# A nanobody against an AraC-type DNA-binding protein

The surface covered by this nanobody is built from several helices and adjoining loops of an AraC-type DNA-binding protein from Pedobacter. It mixes aromatic and aliphatic side chains with charged ones. Everything said here about structures and binding comes from computational prediction, not measurement.

Target sequence: MKTEELWFKKPRLNQAGKADLENFMQENFRLNLEVKELALLTGRSLATFKRDFEKTFRTSPKRWIQQRRLEEAFIMIKEQGKRPSEVYDELGFESFSHFSFSFKQYFGTNPSNIQSSRFIPVMLNQNK

Starting nanobody: EVQLVESGGGLVQAGGSLRLSCVASGIISSGGLMAWYRQPPGNERDWVATIIVTYTEYADSVKGRFTVSRDNAKNTLYLQMNSLEPEDTATYYCWDRSHEIWGQGTLVTVSS

Backbone model:
């Protein structure tokens, strides 16, 4: 069944039966899977997945996924001209309100503000 | 921990060029928000350039002269600086939004 491909990109596994985390996550960050399910797909227990993930990305899987989705949303809105109401659901956010809040926290401005304006980082100095 | 290490700074005559590098250790993923800032002697850090995935943006004072780019395979952010002016003299820092970290900086001195 050539058309029975899974809705995620199937990873190549190393000799320990573990997928490369970066490639797997870049190809699958849109999926609404629990962290436990992601771990299984990479050939890892949940504990091993969290540990390996933290070592690789220096952040948690949930934080990484949210930030990666927000960055994708930025490109979809800014460069592809998509409306924020069109992108949040496609990227796996459960509500527009949560998306908009998270977007503002990460980028310092609302999603609606970036489509026609230059993006200039609001937080220019984090030492204080 | 994650570290950012800048290099490529030095002394250059006005009109010259430099390429700065910022190597990220402990970071594999690289589509995130990163930026270059600079701190002229005795002044605050000023924003220079930003990259988010494929999007780039520049401060007006450097637009057309500076180019930010990155090589994801090397976990390295670059700043190509052309047509340098004495006003570009500063310590240049890279910044990573995801880990909220700064590099230690690389000094660029542009002499007339």
């Amino acid at each position: 069944m050539k058309t029975e491909e899974l809705w995620f990109k199937k990873p190549r596994l190393n000799q320990a039966g573990k997928a490369d985390l970066e490639n797997f996550m870049q190809e699958n960050f849109r999926l609404n899977l629990e962290v436990k399910e992601l771990a299984l797909l990479t050939g890892r227990s949940l504990a091993t997945f969290k540990r390996d993930f933290e070592k690789t990305f220096r952040t948690s899987p949930k934080r990484w996924i949210q930030q990666r989705r927000l960055e994708e949303a930025f490109i979809m809105i800014k460069e592809q001209g998509k409306r924020p109401s069109e992108v949040y659901d496609e990227l796996g956010f459960e509500s527009f309100s949560h998306f908009s809040f998270s977007f503002k926290q990460y980028f310092g401005t609302n999603p609606s503000n970036i489509q026609s304006s230059r993006f200039i980082p609001v937080m220019l100095n984090q030492n204080k | 921990e994650v570290q950012l290490v800048e290099s490529g700074g030095g002394l250059v005559q006005a009109g010259g060029s430099l390429r700065l590098s910022c190597v990220a250790s402990g970071i594999i993923s690289s589509g995130g928000l990163m930026a270059w800032y600079r701190q002229p002697p005795g002044n605050e850090r000023d924003w220079v350039a930003t990259i988010i995935v494929t999007y780039t943006e520049y401060a007006d004072s450097v637009k057309g002269r500076f180019t930010v780019s990155r090589d994801n395979a090397k976990n390295t952010l670059y700043l190509q600086m052309n047509s340098l002016e004495p006003e570009d003299t500063a310590t240049y820092y890279c910044w990573d939004r995801s880990h909220e970290i700064w590099g230690q900086g690389t000094l660029v001195t542009v002499s007339s």

Residues are numbered sequentially along each chain, without an antibody numbering scheme. Each candidate is made from, and compared with, the reference: the best design so far.

## 1. Position 53

Mutating valine 53 to leucine in CDR2 is expected to enhance affinity. Valine touches the target's Glu71 and Ile75; leucine keeps both and also reaches Arg68. Elsewhere, binder Ile52 gains contact with target Glu71, and binder Trp95 with target Leu124. The larger hydrophobic side chain plausibly covers more of the helical surface. This candidate becomes the reference.

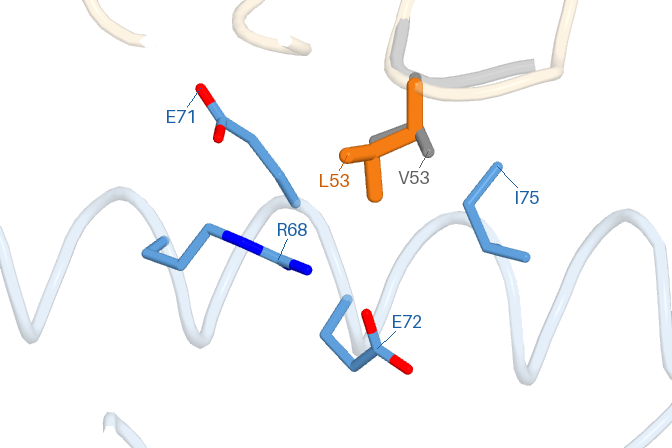
Valine 53 to leucine near target Arg68, Glu71 and Ile75, with the old side chain gray, the new one orange and target residues blue. Dashes in these pictures mark polar contacts in a single prediction; the discussion ignores those that don't recur across predictions.

## 2. Position 33

With leucine 33 to glutamate in CDR1, predicted affinity falls sharply. Leucine rests against the target's Phe107 and Phe119. Glutamate makes only a hydrogen bond between its backbone and that of Phe107, and the nanobody adopts a different pose. The likely cause is the cost of burying a charge against aromatic rings. Leu33 stays.

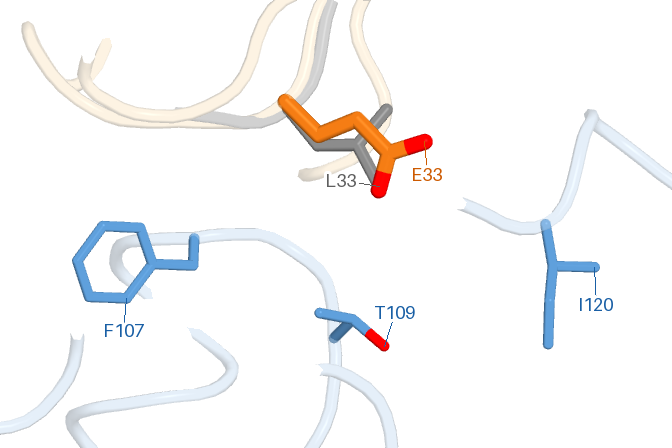
Leucine 33 to glutamate near target Phe107, Thr109 and Ile120, with the old binder laid onto the new pose.

## 3. Positions 52 and 57

Isoleucine 52 to valine and glutamate 57 to tyrosine, both in CDR2, are together predicted to diminish binding greatly. Ile52 meets the target's Glu71, Phe74, Phe107 and Phe119, whereas valine touches only Glu71 and Ile75. Tyrosine exchanges a salt bridge with target Arg118 for contact with Phe74 and a hydrogen bond to Glu79. Binder Thr54 loses its own bond to that glutamate, and binder Tyr55 leaves target Phe74. Either mutation could be responsible, and neither is kept.

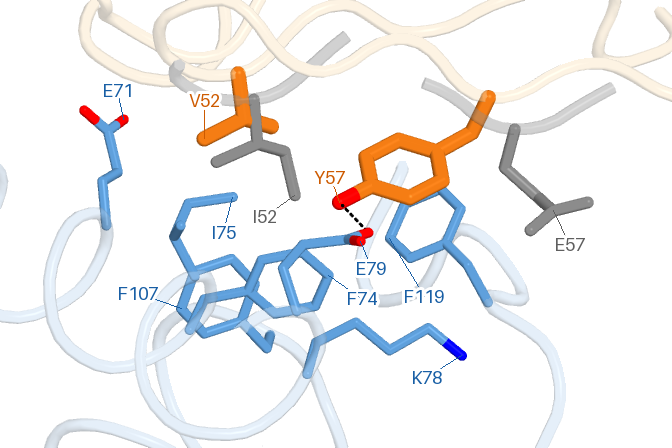
Isoleucine 52 to valine and glutamate 57 to tyrosine, with target Phe74, Glu79, Phe107 and Phe119.

## 4. Position 98

Serine 98 to proline in CDR3 leaves computed binding about level. Proline retains the backbone hydrogen bond to target Arg63 but, lacking a hydroxyl, loses those to Gln67 and Tyr106. These bonds may be worth little more than the bonds to water they replace. The reference stands.

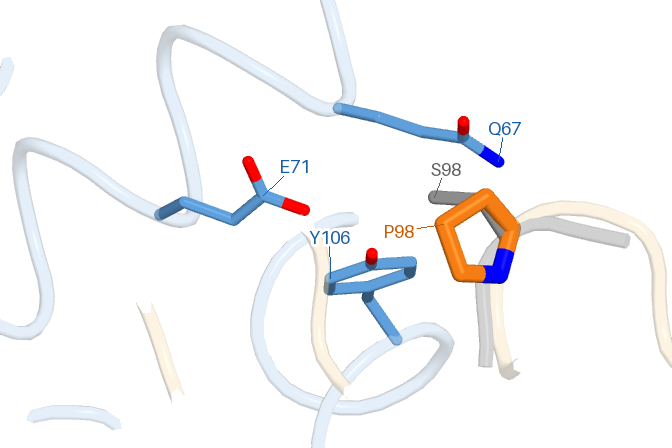
Serine 98 to proline beside target Gln67, Glu71 and Tyr106.

## 5. Positions 30 and 33

Predicted affinity rises when serine 30 to leucine is combined with leucine 33 to tyrosine in CDR1. Leu30 gives up serine's hydrogen bond to target Glu22 and finds no lasting partner. Tyr33 keeps the target's Phe107 and Phe119 and adds Tyr106. Nearby, binder Ile28 and Ser29 gain backbone hydrogen bonds to target Thr56, and binder Ile27 meets target Arg58.

Fuller aromatic packing and a resettled loop are both plausible explanations, so the credit belongs to the pair. Both mutations join Leu53 in the new reference.

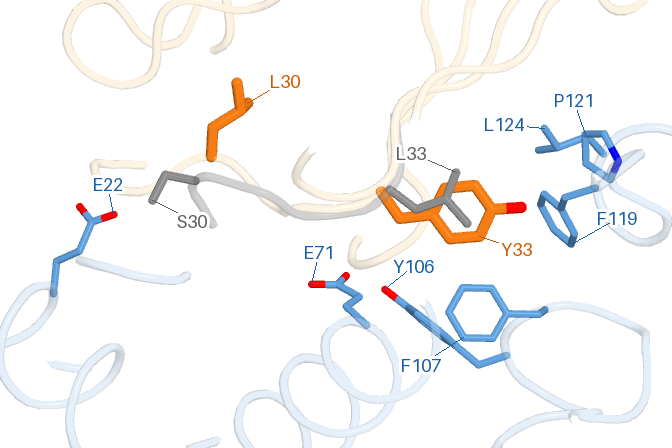
Leucine 33 to tyrosine and serine 30 to leucine, with target Glu22, Tyr106, Phe107 and Phe119.

## 6. Positions 26 and 50

Glycine 26 to aspartate in CDR1, with threonine 50 to leucine in CDR2, has little effect on predicted affinity. Aspartate turns a glancing contact with target Arg58 into a salt bridge, and leucine adds target Pro121 to threonine's contact with Phe119. However, binder Ile28 loses its hold on target Thr56, which may offset the gains. Neither mutation is retained.

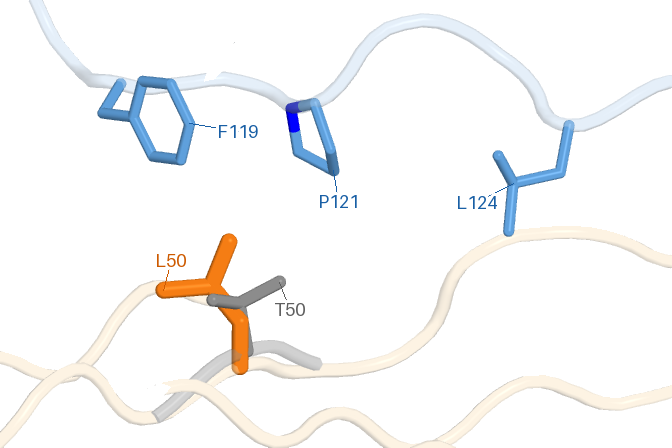
Threonine 50 to leucine near target Phe119, Pro121 and Leu124.

## 7. Positions 33 and 54

Tyrosine 33 to isoleucine, paired with threonine 54 to arginine in CDR2, is expected to hurt binding. Isoleucine keeps the target's Tyr106 and Phe107 and gains Glu71, but loses Phe119. Arginine forfeits threonine's hydrogen bond to target Glu79 and, despite its complementary charge, makes no stable contact. Binder Ile52 also loses target Glu71 and Phe107. Looser central packing and the missing bond may both contribute, and the pair is discarded.

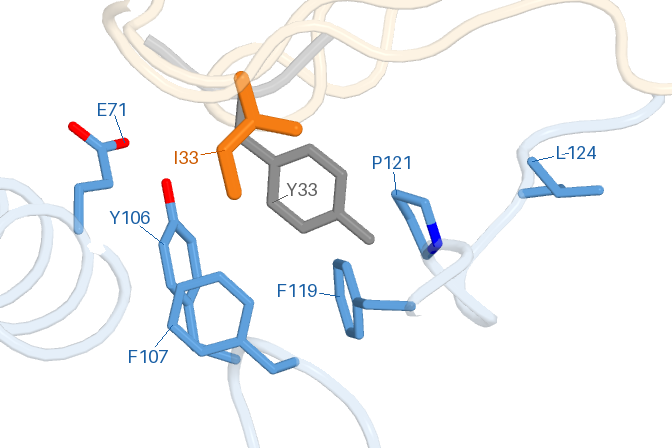
Tyrosine 33 to isoleucine among target Glu71, Tyr106, Phe107 and Phe119.

## 8. Position 97

Computed binding holds steady with arginine 97 to lysine in CDR3. Both side chains lie against target Tyr106, but only arginine hydrogen-bonds to the backbone of Gln105 and Tyr106. Those bonds appear dispensable, though with no gain Arg97 remains.

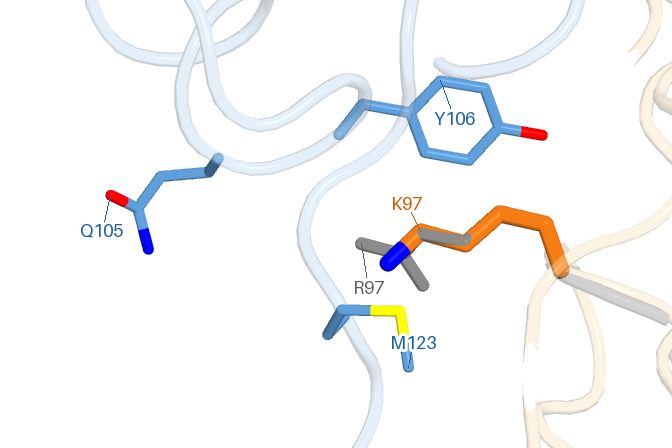
Arginine 97 to lysine beside target Gln105, Tyr106 and Met123.

## 9. Positions 53 and 97

Leucine 53 to isoleucine together with arginine 97 to lysine is expected to make little difference to affinity. Isoleucine keeps the target's Glu71 and Ile75 but misses Arg68. Lysine again makes only the Tyr106 contact, and binder Ser98 loses its bonds to target Gln67 and Tyr106. Hydrophobic bulk at position 53 thus seems more important than reaching Arg68. The reference is unchanged.

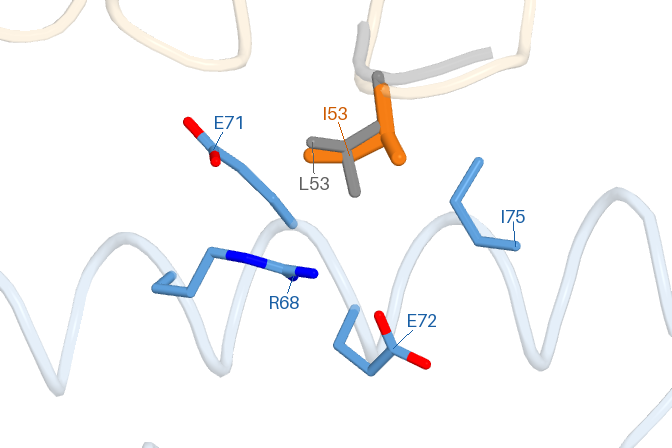
Leucine 53 to isoleucine near target Arg68, Glu71 and Ile75.

## 10. Position 98

After serine 98 to asparagine, predicted affinity is much the same. Asparagine preserves the hydrogen bonds to the target's Arg63, Gln67 and Tyr106 and adds one to Glu71. Considered alongside proline, this suggests that side-chain bonding here contributes little. Serine is kept.

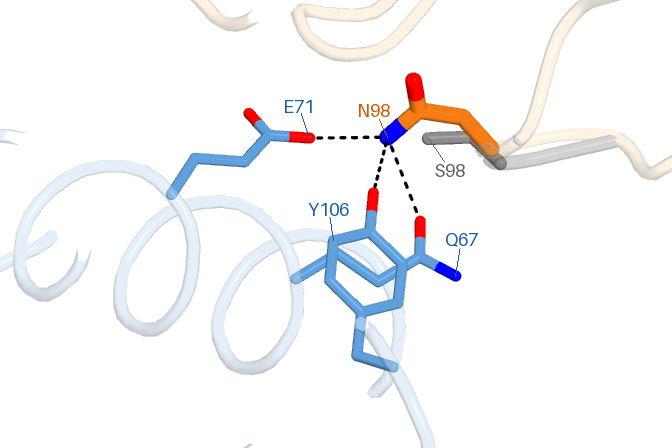
Serine 98 to asparagine beside target Gln67, Glu71 and Tyr106.

## 11. Position 50

Threonine 50 to alanine is predicted neither to boost nor to diminish binding appreciably. Alanine loses target Phe119 and merely grazes Pro121. Binder Tyr33, Ile52 and Tyr55 may already cover that phenylalanine adequately. The mutation is set aside.

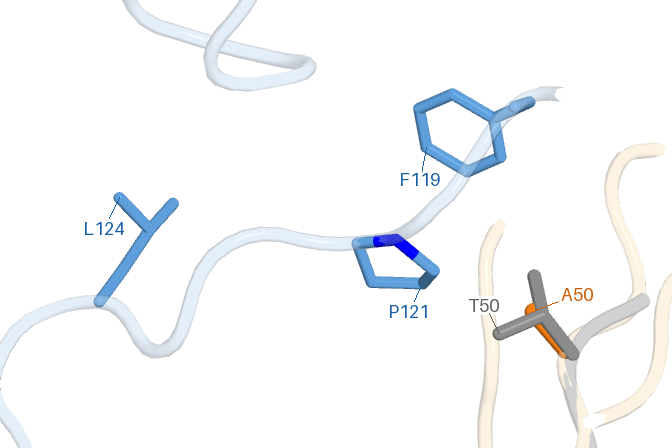
Threonine 50 to alanine near target Phe119, Pro121 and Leu124.

## 12. Position 28

Isoleucine 28 to lysine in CDR1 scarcely moves computed binding. Both residues touch target Thr56 and bond to it backbone to backbone, an interaction that needs no particular side chain. Ile28 stays.

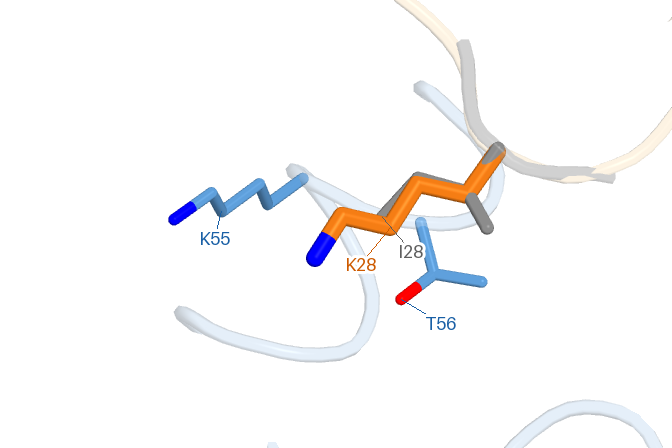
Isoleucine 28 to lysine beside target Lys55 and Thr56.

## 13. Position 97

With arginine 97 to glutamine, expected affinity is essentially unchanged. Glutamine lies against target Tyr106 and bonds to its backbone, but loses the bond to Gln105. A positive charge therefore seems unnecessary here. The reference keeps arginine.

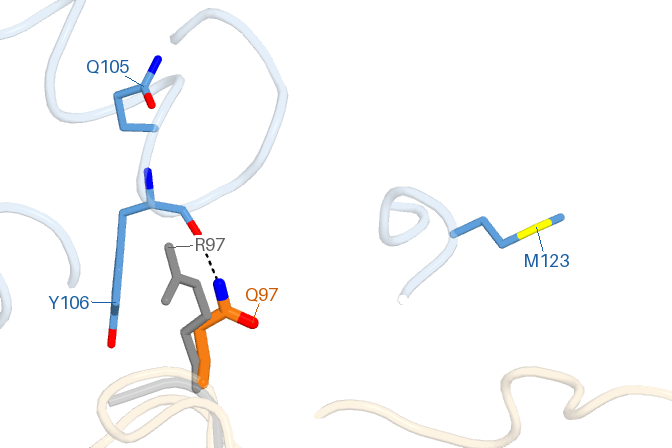
Arginine 97 to glutamine beside target Gln105, Tyr106 and Met123.

## 14. Positions 52 and 98

Computed binding goes down steeply with isoleucine 52 to arginine and serine 98 to threonine. The complex cannot be modelled reliably, so the new contacts are unknown. Position 98 tolerates other substitutions, whereas Ile52 sits among the target's Phe74, Phe107 and Phe119, a poor environment for a long, charged side chain. Arginine is the likelier cause, although it is not tested alone. Both mutations are dropped.

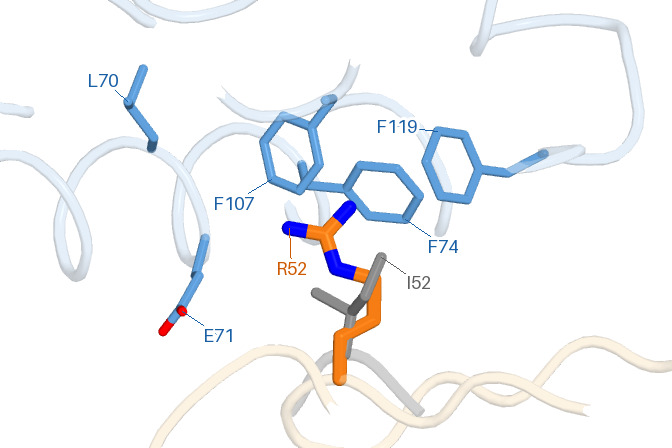
Isoleucine 52 to arginine near target Phe74, Phe107 and Phe119, with the variant laid onto the earlier design's pose.

## 15. Position 59

Alanine 59 to valine in CDR2 is predicted to be neutral for binding. Neither residue makes persistent contact with the target, which probably explains the indifference. Alanine remains.

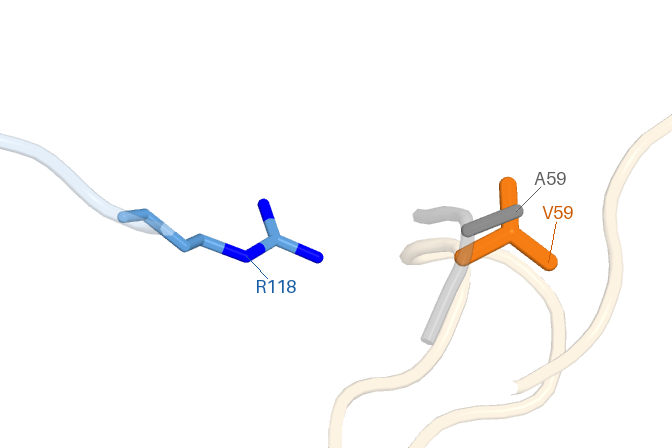
Alanine 59 to valine, shown with target Arg118.

## 16. Positions 26 and 28

Glycine 26 to proline with isoleucine 28 to leucine leaves predicted affinity roughly where it was. Proline only brushes target Arg58. Leucine leaves target Thr56 for Arg58, which binder Ile27 no longer touches. This part of CDR1 seems to have several comparable arrangements. The pair is not carried forward.

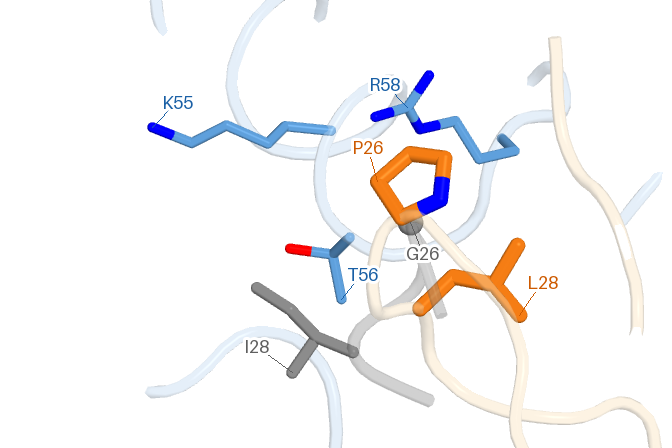
Isoleucine 28 to leucine and glycine 26 to proline near target Lys55, Thr56 and Arg58.

## 17. Position 99

Histidine 99 to leucine in CDR3 is not expected to help or hurt binding noticeably. Leucine still touches target Arg58 but loses histidine's hydrogen bonds to the backbone of Phe57 and Arg58. Binder Ile28 again moves from target Thr56 to Arg58. The contacts alone do not explain why these losses cost so little. His99 is kept.

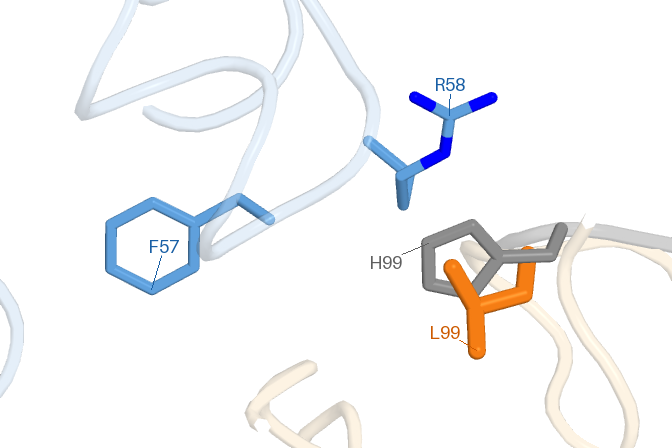
Histidine 99 to leucine beside target Phe57 and Arg58.

## The resulting design

The best design overall is candidate 5, carrying valine 53 to leucine, serine 30 to leucine and leucine 33 to tyrosine. Its interface is modelled with confidence, and its predicted affinity is far above that of the starting nanobody.

Final sequence: EVQLVESGGGLVQAGGSLRLSCVASGIISLGGYMAWYRQPPGNERDWVATIILTYTEYADSVKGRFTVSRDNAKNTLYLQMNSLEPEDTATYYCWDRSHEIWGQGTLVTVSS

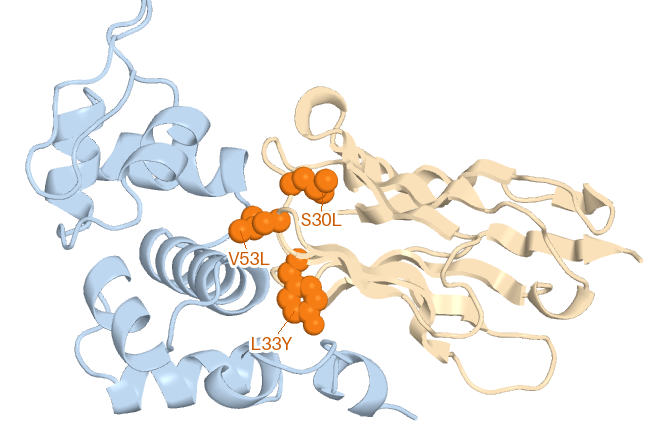
The final complex, with the target pale blue, the binder pale orange and side chains that differ from the start as orange spheres.

## What the target wants from a binder

The predictions favor hydrophobic coverage of the target's Phe74, Tyr106, Phe107 and Phe119. On the binder, this means isoleucine at 52 and a large uncharged residue at 33, where tyrosine, introduced with Leu30, fares best. Position 53 suits leucine or isoleucine against target Glu71 and Ile75.

Around this center, the favored design keeps binder Thr54 bonded to target Glu79, binder Tyr55 against target Phe74 and Phe119, and binder Glu57 paired with target Arg118, although none is tested individually. Binder positions 26, 28, 50, 59 and 97 to 99 accept substitutions, and extra polar contacts among them bring no clear predicted gain.

The models argue against a charge at binder position 33 and probably at 52. They also disfavor pairs of mutations that shrink either side chain while removing a polar contact to the target's Glu79 or Arg118.